# A minibinder against a Morc S5 domain-containing protein

Target, a Morc S5 domain-containing protein from Panpulmonata (possibly one domain of it): MKLILRGKPVRSKLVSRSLSKTERDTYRPTWLMMPIKIIFGFNCDMLNDYGMMLYHNNRLIKAYEKVGYQKQENELGVGVVGVAEVDFLEPIHNKQDFKTDEKYISLMKAFGEKLNDYWNEKIQGQTSQTPHARR

Starting design, a 79-residue minibinder: NRLEAEVERVLDELERSGRLSPRGPSREQVRRAFREALRRFSPGYSREAVLYVFAYRLQRRYGPRAEAVVRALLRLARQ

This is the structural model for those sequences.
């Protein structure tokens, strides 16, 4: 299942509120005036409905885009959803993808790195307070 | 292990209610999937993620035959 209700995409705010174990992150390359806020969280409601939800001017352009660990054929990063408003990107004319330029490539690499950090630190239990302790 | 005990209770409930499919994964296959999923995590792990990976592995391997177990595990993960 996907975070789309009655064939209409769910607003980014509602997606973020539906996630568990949420954590905020930011993406701030030197060429960008305003940092991009990212909400990472875990979707326990539906298997296979995970990845990046990319919005442009309040429109969902790409849903469930795999990044970082999620591009591997294993279970690292599964269940993790990232939500971001990426208004600085240029959608292609059909509004189902973005132009694959240097900004897009850099963004997707950064999302992957940040998603991996979220997984390792928040989900997998790699913390500095009680390393290797089980709960 | 508390999570292991919770998983066993879910399996008991499914078995008692007749919702464990004879064509689905056996209890031993489910336990093995749980231990494999748990091994992927460090201490301090998120119980939701262990249960999700566990359900994910079962769904991949058994498909619809594991639906009752998968649904029960996801419900447990939301608690």

The site is built mostly from target loops. Phe42, on a strand, leads into the Asn43–Tyr50 loop, and Lys21, Glu75, Val78 and Gly79 contribute from other loops. Helical Trp119 and Ile123, followed by loop residues Gln124 to Gln126, form another part of the surface. The binder meets it with the end of helix 2, the following loop, and helices 3 and 4.

All structures and binding effects here are computed and have yet to be confirmed by experiment. Each trial makes a substitution in the baseline, the best design so far.

## Trial 1: p.Pro43Met

The p.Pro43Met substitution is predicted to impair binding. Binder Pro43 only grazes target Gly125, yet the methionine variant cannot be placed reliably on the target. So faint a contact explains little, and proline may instead serve to restrain the loop's backbone.

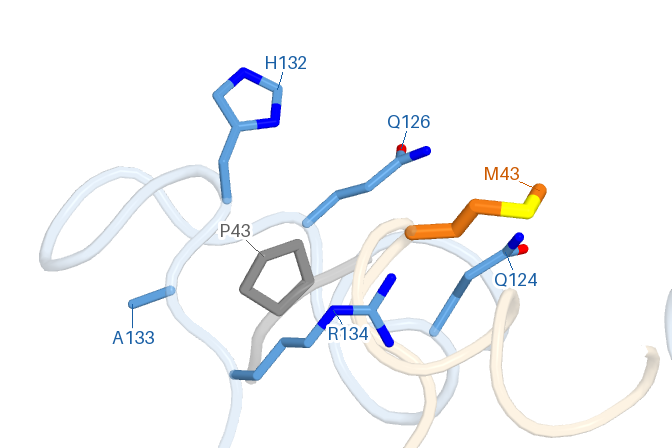
p.Pro43Met laid onto the baseline pose near target Gln124, Gln126 and His132 to Arg134, with the old side chain gray, the new one orange and target residues blue. Here and below, any dashes link polar atoms that lie close in one sampled model; the text counts only contacts that most of the models share.

## Trial 2: p.Phe41Leu

Predicted binding is impaired by p.Phe41Leu. Binder Phe41 rests against target Trp119, Ile123 and Gln124, whereas the leucine variant has no dependable bound model. Leucine is still hydrophobic, which suggests that this patch needs the size or flat face of the ring.

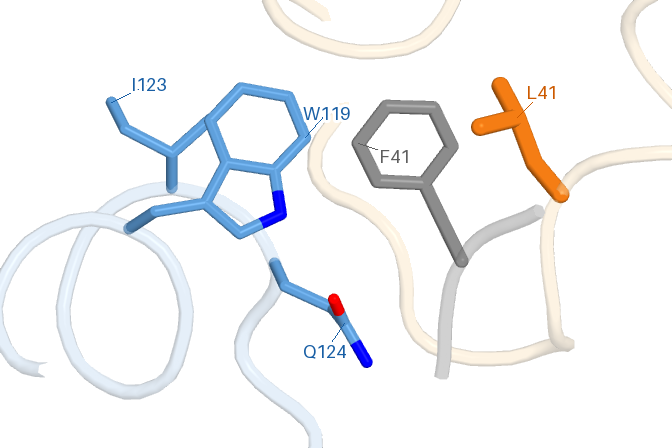
p.Phe41Leu beside target Trp119, Ile123 and Gln124.

## Trial 3: p.Gln59Ser

With p.Gln59Ser, predicted binding is essentially unchanged. Binder Gln59, in helix 3, lies against target Leu47, which the shorter serine hardly reaches. That packing seems to contribute little here, and the baseline keeps glutamine.

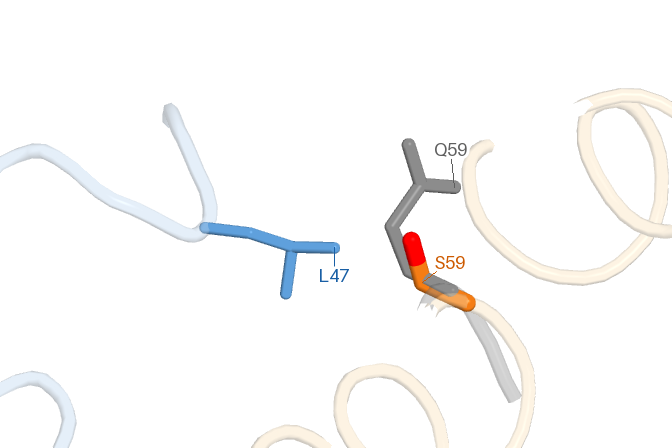
p.Gln59Ser beside target Leu47.

## Trial 4: p.Gly44Asp

Introducing p.Gly44Asp is predicted to impair binding. Binder Gly44 merely brushes target Gly125, and with aspartate the docking becomes uncertain. The contacts do not account for this, though the loop may need a backbone conformation that glycine adopts more easily.

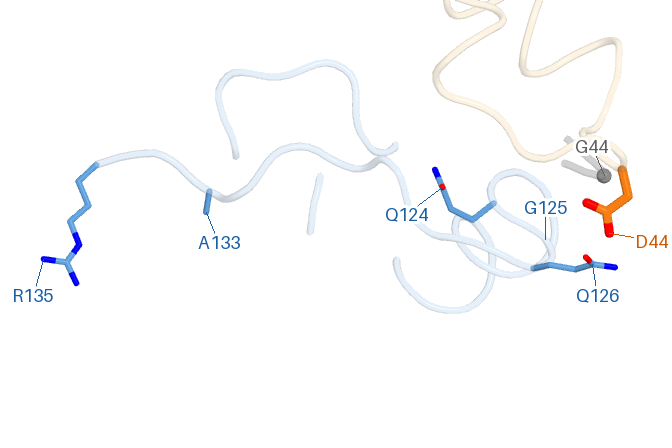
p.Gly44Asp near target Gln124 to Gln126, Ala133 and Arg135.

## Trial 5: p.Arg57Asp

The charge reversal p.Arg57Asp is predicted to impair binding. Binder Arg57, in helix 3, forms a salt bridge with target Glu75. The variant has no trustworthy pose, plausibly because aspartate removes that pairing and brings like charges together.

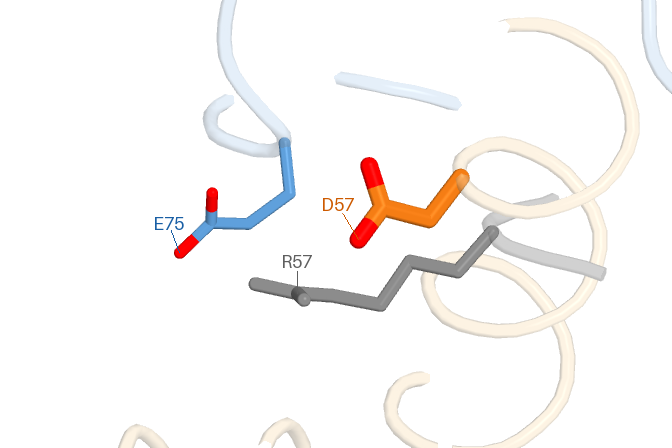
p.Arg57Asp beside target Glu75.

## Trial 6: p.Ser42Ile

For p.Ser42Ile, the prediction is impaired binding. Binder Ser42 makes a main-chain hydrogen bond with the backbone of target Gln124 and sits against Gly125. Isoleucine could in principle make the same bond, but its variant is not docked convincingly. A bulky, β-branched side chain may hinder the close approach of the backbones.

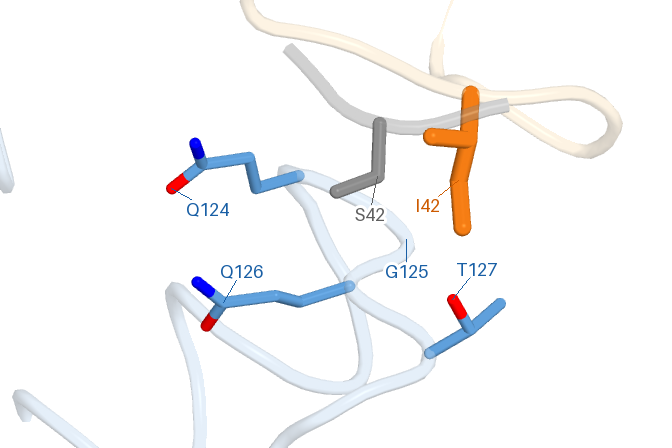
p.Ser42Ile alongside target Gln124 to Thr127.

## Trial 7: p.Leu74Ala

Truncation by p.Leu74Ala is predicted to impair binding. Binder Leu74, in helix 4, makes hydrophobic contact with target Leu47, and the alanine variant yields no reliable complex. A methyl group is probably too short to keep that contact and offers nothing in exchange.

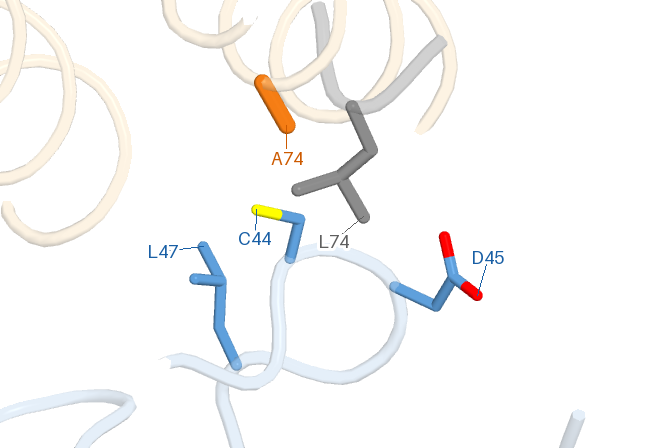
p.Leu74Ala near target Cys44, Asp45 and Leu47.

## Trial 8: p.Leu74Asn

At the same position, p.Leu74Asn is predicted to impair binding severely. Asparagine is roughly the size of leucine but polar, and the variant's placement is again unresolved. It may give up the packing against target Leu47 without reaching a hydrogen-bonding partner.

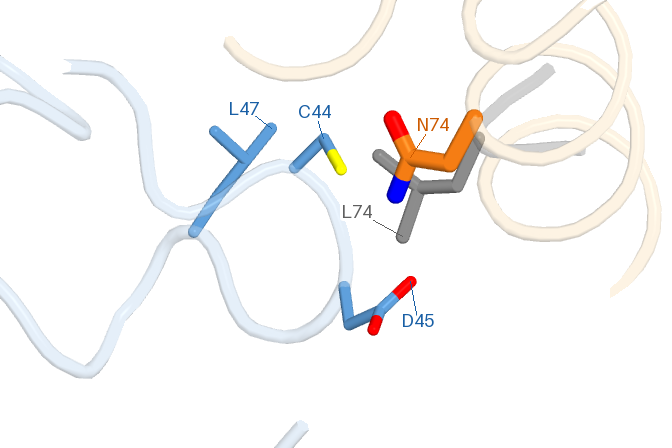
p.Leu74Asn near target Cys44, Asp45 and Leu47.

## Trial 9: p.Tyr56Arg

The p.Tyr56Arg substitution is predicted to improve binding. Binder Tyr56, in helix 3, lies against target Glu75 and Val78, while arginine retains only the Val78 contact. The contacts alone therefore do not explain the gain. Positive charge may suit the neighborhood of Glu75, although the new arginine forms no salt bridge in the model. Arg56 joins the baseline.

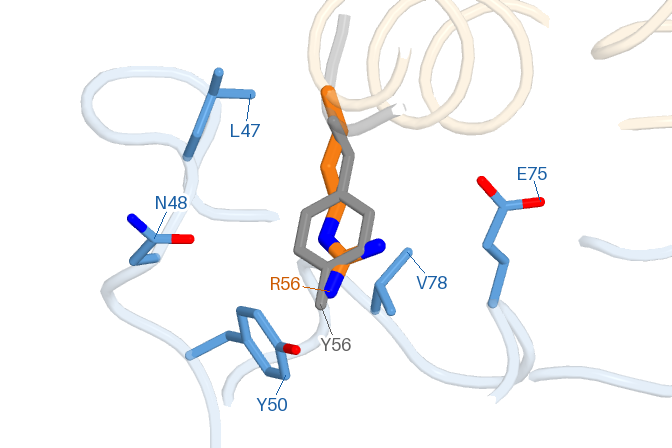
p.Tyr56Arg among target Leu47, Asn48, Tyr50, Glu75 and Val78.

## Trial 10: p.Tyr52Glu

A large impairment of binding is predicted for p.Tyr52Glu. Binder Tyr52, in helix 3, nestles among target Phe42, Leu47, Val78 and Gly79 and hydrogen-bonds to the Met46 backbone. No credible pose emerges with glutamate, which presumably fills this largely nonpolar pocket poorly and is costly to bury.

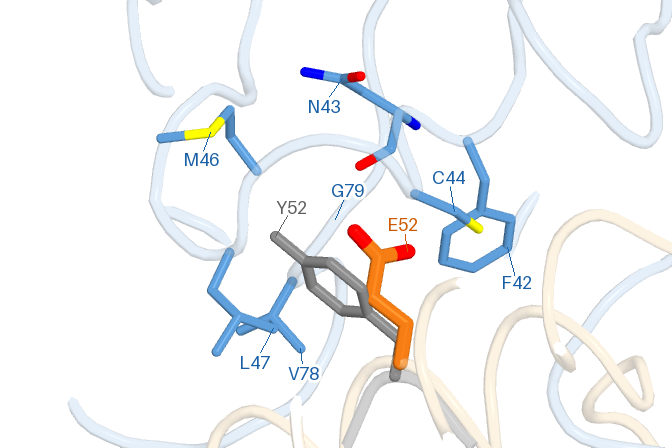
p.Tyr52Glu laid onto the baseline pose among target Phe42 to Cys44, Met46, Leu47, Val78 and Gly79.

## Trial 11: p.Tyr52Val

Binding is also predicted to be greatly impaired by p.Tyr52Val. Valine touches target Phe42 and Cys44 but loses Leu47, Val78, Gly79 and the bond to the Met46 backbone. A new hydrogen bond from binder Arg56 to target Asn48 does not compensate. Taken with the glutamate result, this suggests that the pocket needs a long aromatic side chain with a polar tip.

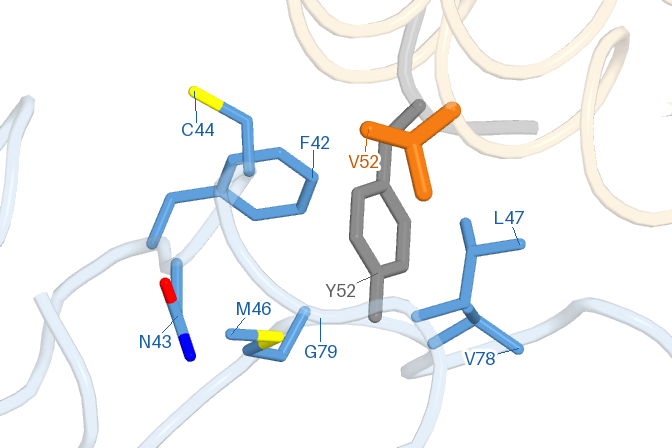
p.Tyr52Val among target Phe42 to Cys44, Met46, Leu47, Val78 and Gly79.

## Trial 12: p.Ala55Val

The p.Ala55Val substitution is predicted to impair binding sharply. Binder Ala55, in helix 3, is only just in contact with target Leu47, and the valine variant has no well-defined bound position. The branched side chain may crowd the interface or the binder's own core, and valine also favors helices less than alanine does.

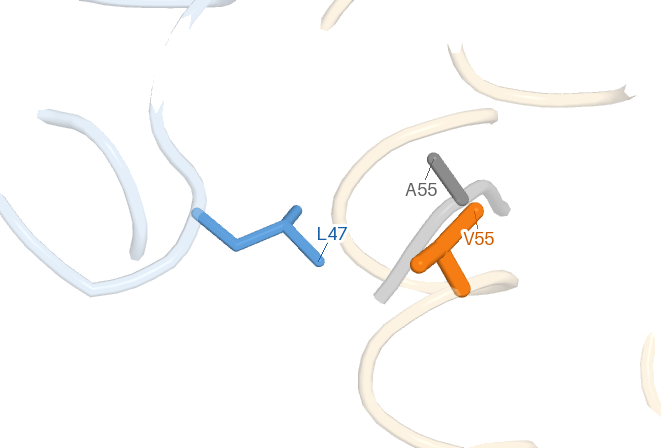
p.Ala55Val beside target Leu47.

## Trial 13: p.Phe41Asn

With p.Phe41Asn, predicted binding is heavily impaired. In this baseline, binder Phe41 leans on target Trp119 and Gln124, while the asparagine variant cannot be docked with confidence. Asparagine lacks both the ring and the hydrophobicity that leucine retained, which fits a need for a broad nonpolar surface.

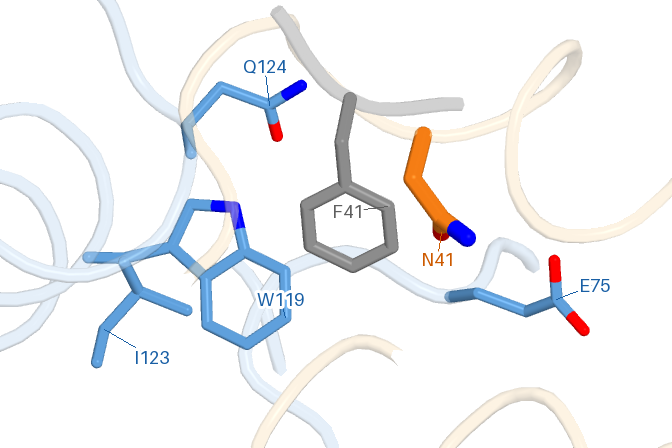
p.Phe41Asn laid onto the baseline pose near target Glu75, Trp119, Ile123 and Gln124.

## Trial 14: p.Arg40Leu

Introducing p.Arg40Leu is predicted to improve binding. Binder Arg40, in helix 2, forms a salt bridge with target Glu75 and uses its backbone to hydrogen-bond to Gln124. Leucine keeps the backbone bond and packs against Glu75 instead. Elsewhere, hydrogen bonds appear from binder Glu48 to target Ser20 and from binder Arg56 to target Tyr50.

The lost salt bridge may be dispensable because binder Arg57 can still pair with Glu75, and the new bonds suggest a subtle reseating of the binder. Leu40 is carried forward alongside Arg56.

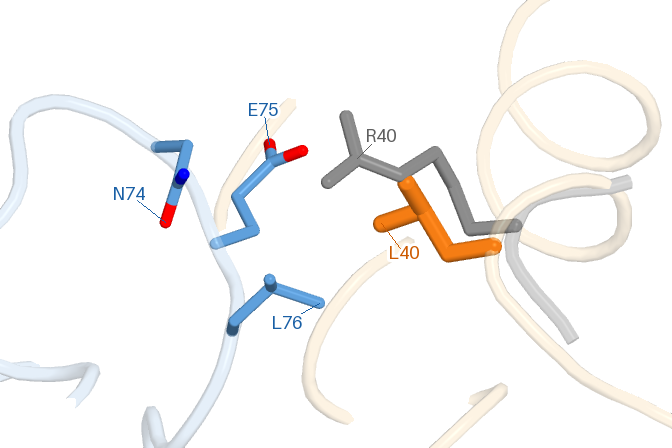
p.Arg40Leu beside target Asn74, Glu75 and Leu76.

## Trial 15: p.Leu74Gln

For p.Leu74Gln, the prediction is improved binding. Binder residue 74 exchanges its packing on target Leu47 for a hydrogen bond to the Asp45 backbone. Along helix 3, Ala55 now packs against target Leu47, Arg56 bonds to that residue's backbone, and Gln59 bonds to target Asn48.

Glutamine is one methylene longer than asparagine, so it may reach a partner that neither asparagine nor alanine can. Those variants were made on an earlier baseline, however, so the comparison is imperfect. Gln74 enters the baseline.

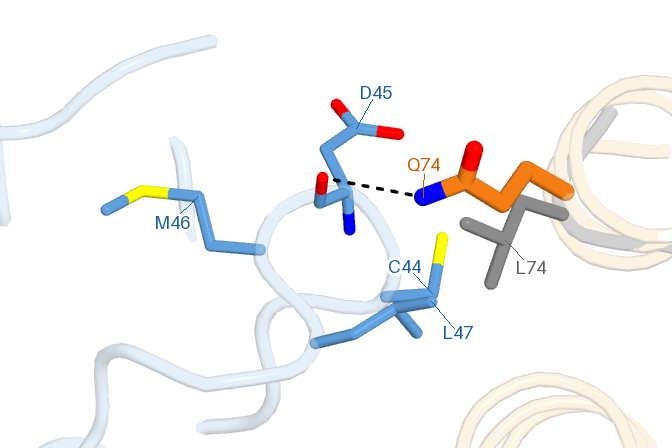
p.Leu74Gln beside target Cys44 to Leu47.

## Trial 16: p.Pro43Phe

The p.Pro43Phe substitution is predicted to impair binding strongly. Binder Pro43 only skims target Gly125 and Gln126, and phenylalanine, like methionine, leaves the complex without a reliable model. Both results fit a loop that depends on proline's rigidity or has little room for a large side chain.

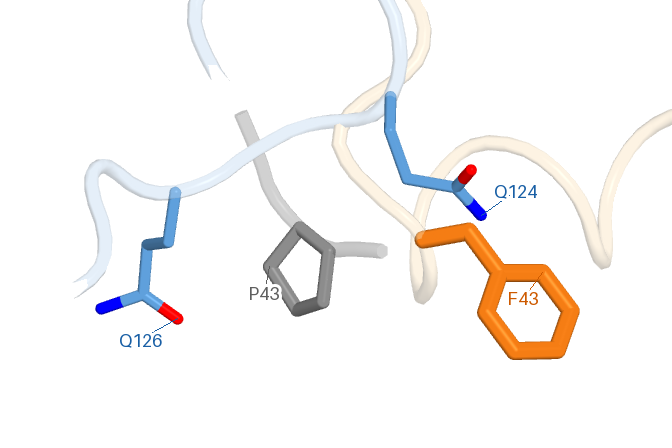
p.Pro43Phe laid onto the baseline pose near target Gln124 and Gln126.

## The resulting design

The best design carries p.Arg40Leu/p.Tyr56Arg/p.Leu74Gln. Its interface is modelled with confidence, and it is predicted to bind far better than the starting design.

Final sequence: NRLEAEVERVLDELERSGRLSPRGPSREQVRRAFREALRLFSPGYSREAVLYVFARRLQRRYGPRAEAVVRALQRLARQ

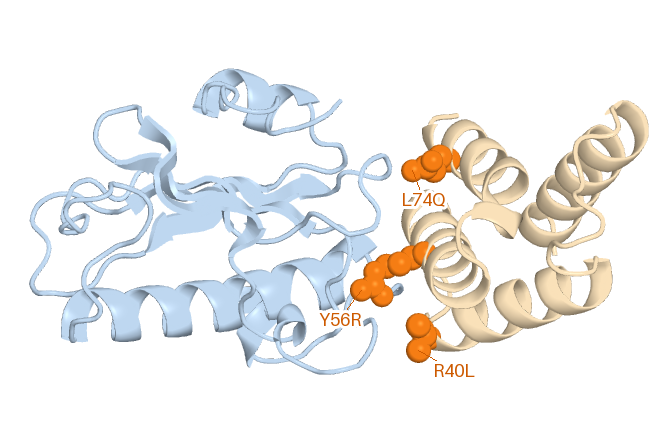
The whole final complex, with the target pale blue, the binder pale orange and the side chains that differ from the start as orange spheres.

## What this target wants from a binder

The predictions favor an interface carried by aromatic anchors. Binder Tyr52 fills the pocket around target Phe42, Leu47, Val78 and Gly79 and bonds to the loop backbone, while binder Phe41 covers target Trp119, Ile123 and Gln124. Smaller replacements fare poorly at both, whether polar or nonpolar.

Around target Glu75, the models favor a positive charge at binder position 57 and leucine over arginine at 40. Toward the target's Asp45–Tyr50 stretch, they favor long side chains that donate hydrogen bonds, namely binder Arg56 and Gln74. Position 59 tolerated serine in an early baseline, before its glutamine gained a bond to target Asn48.

The predictions also favor keeping the binder's compact Ser42–Pro43–Gly44 loop, which brings its backbone against target Gln124. The changes to avoid are larger side chains in that loop, valine in place of Ala55, an acid at 57, and alanine or asparagine at 74.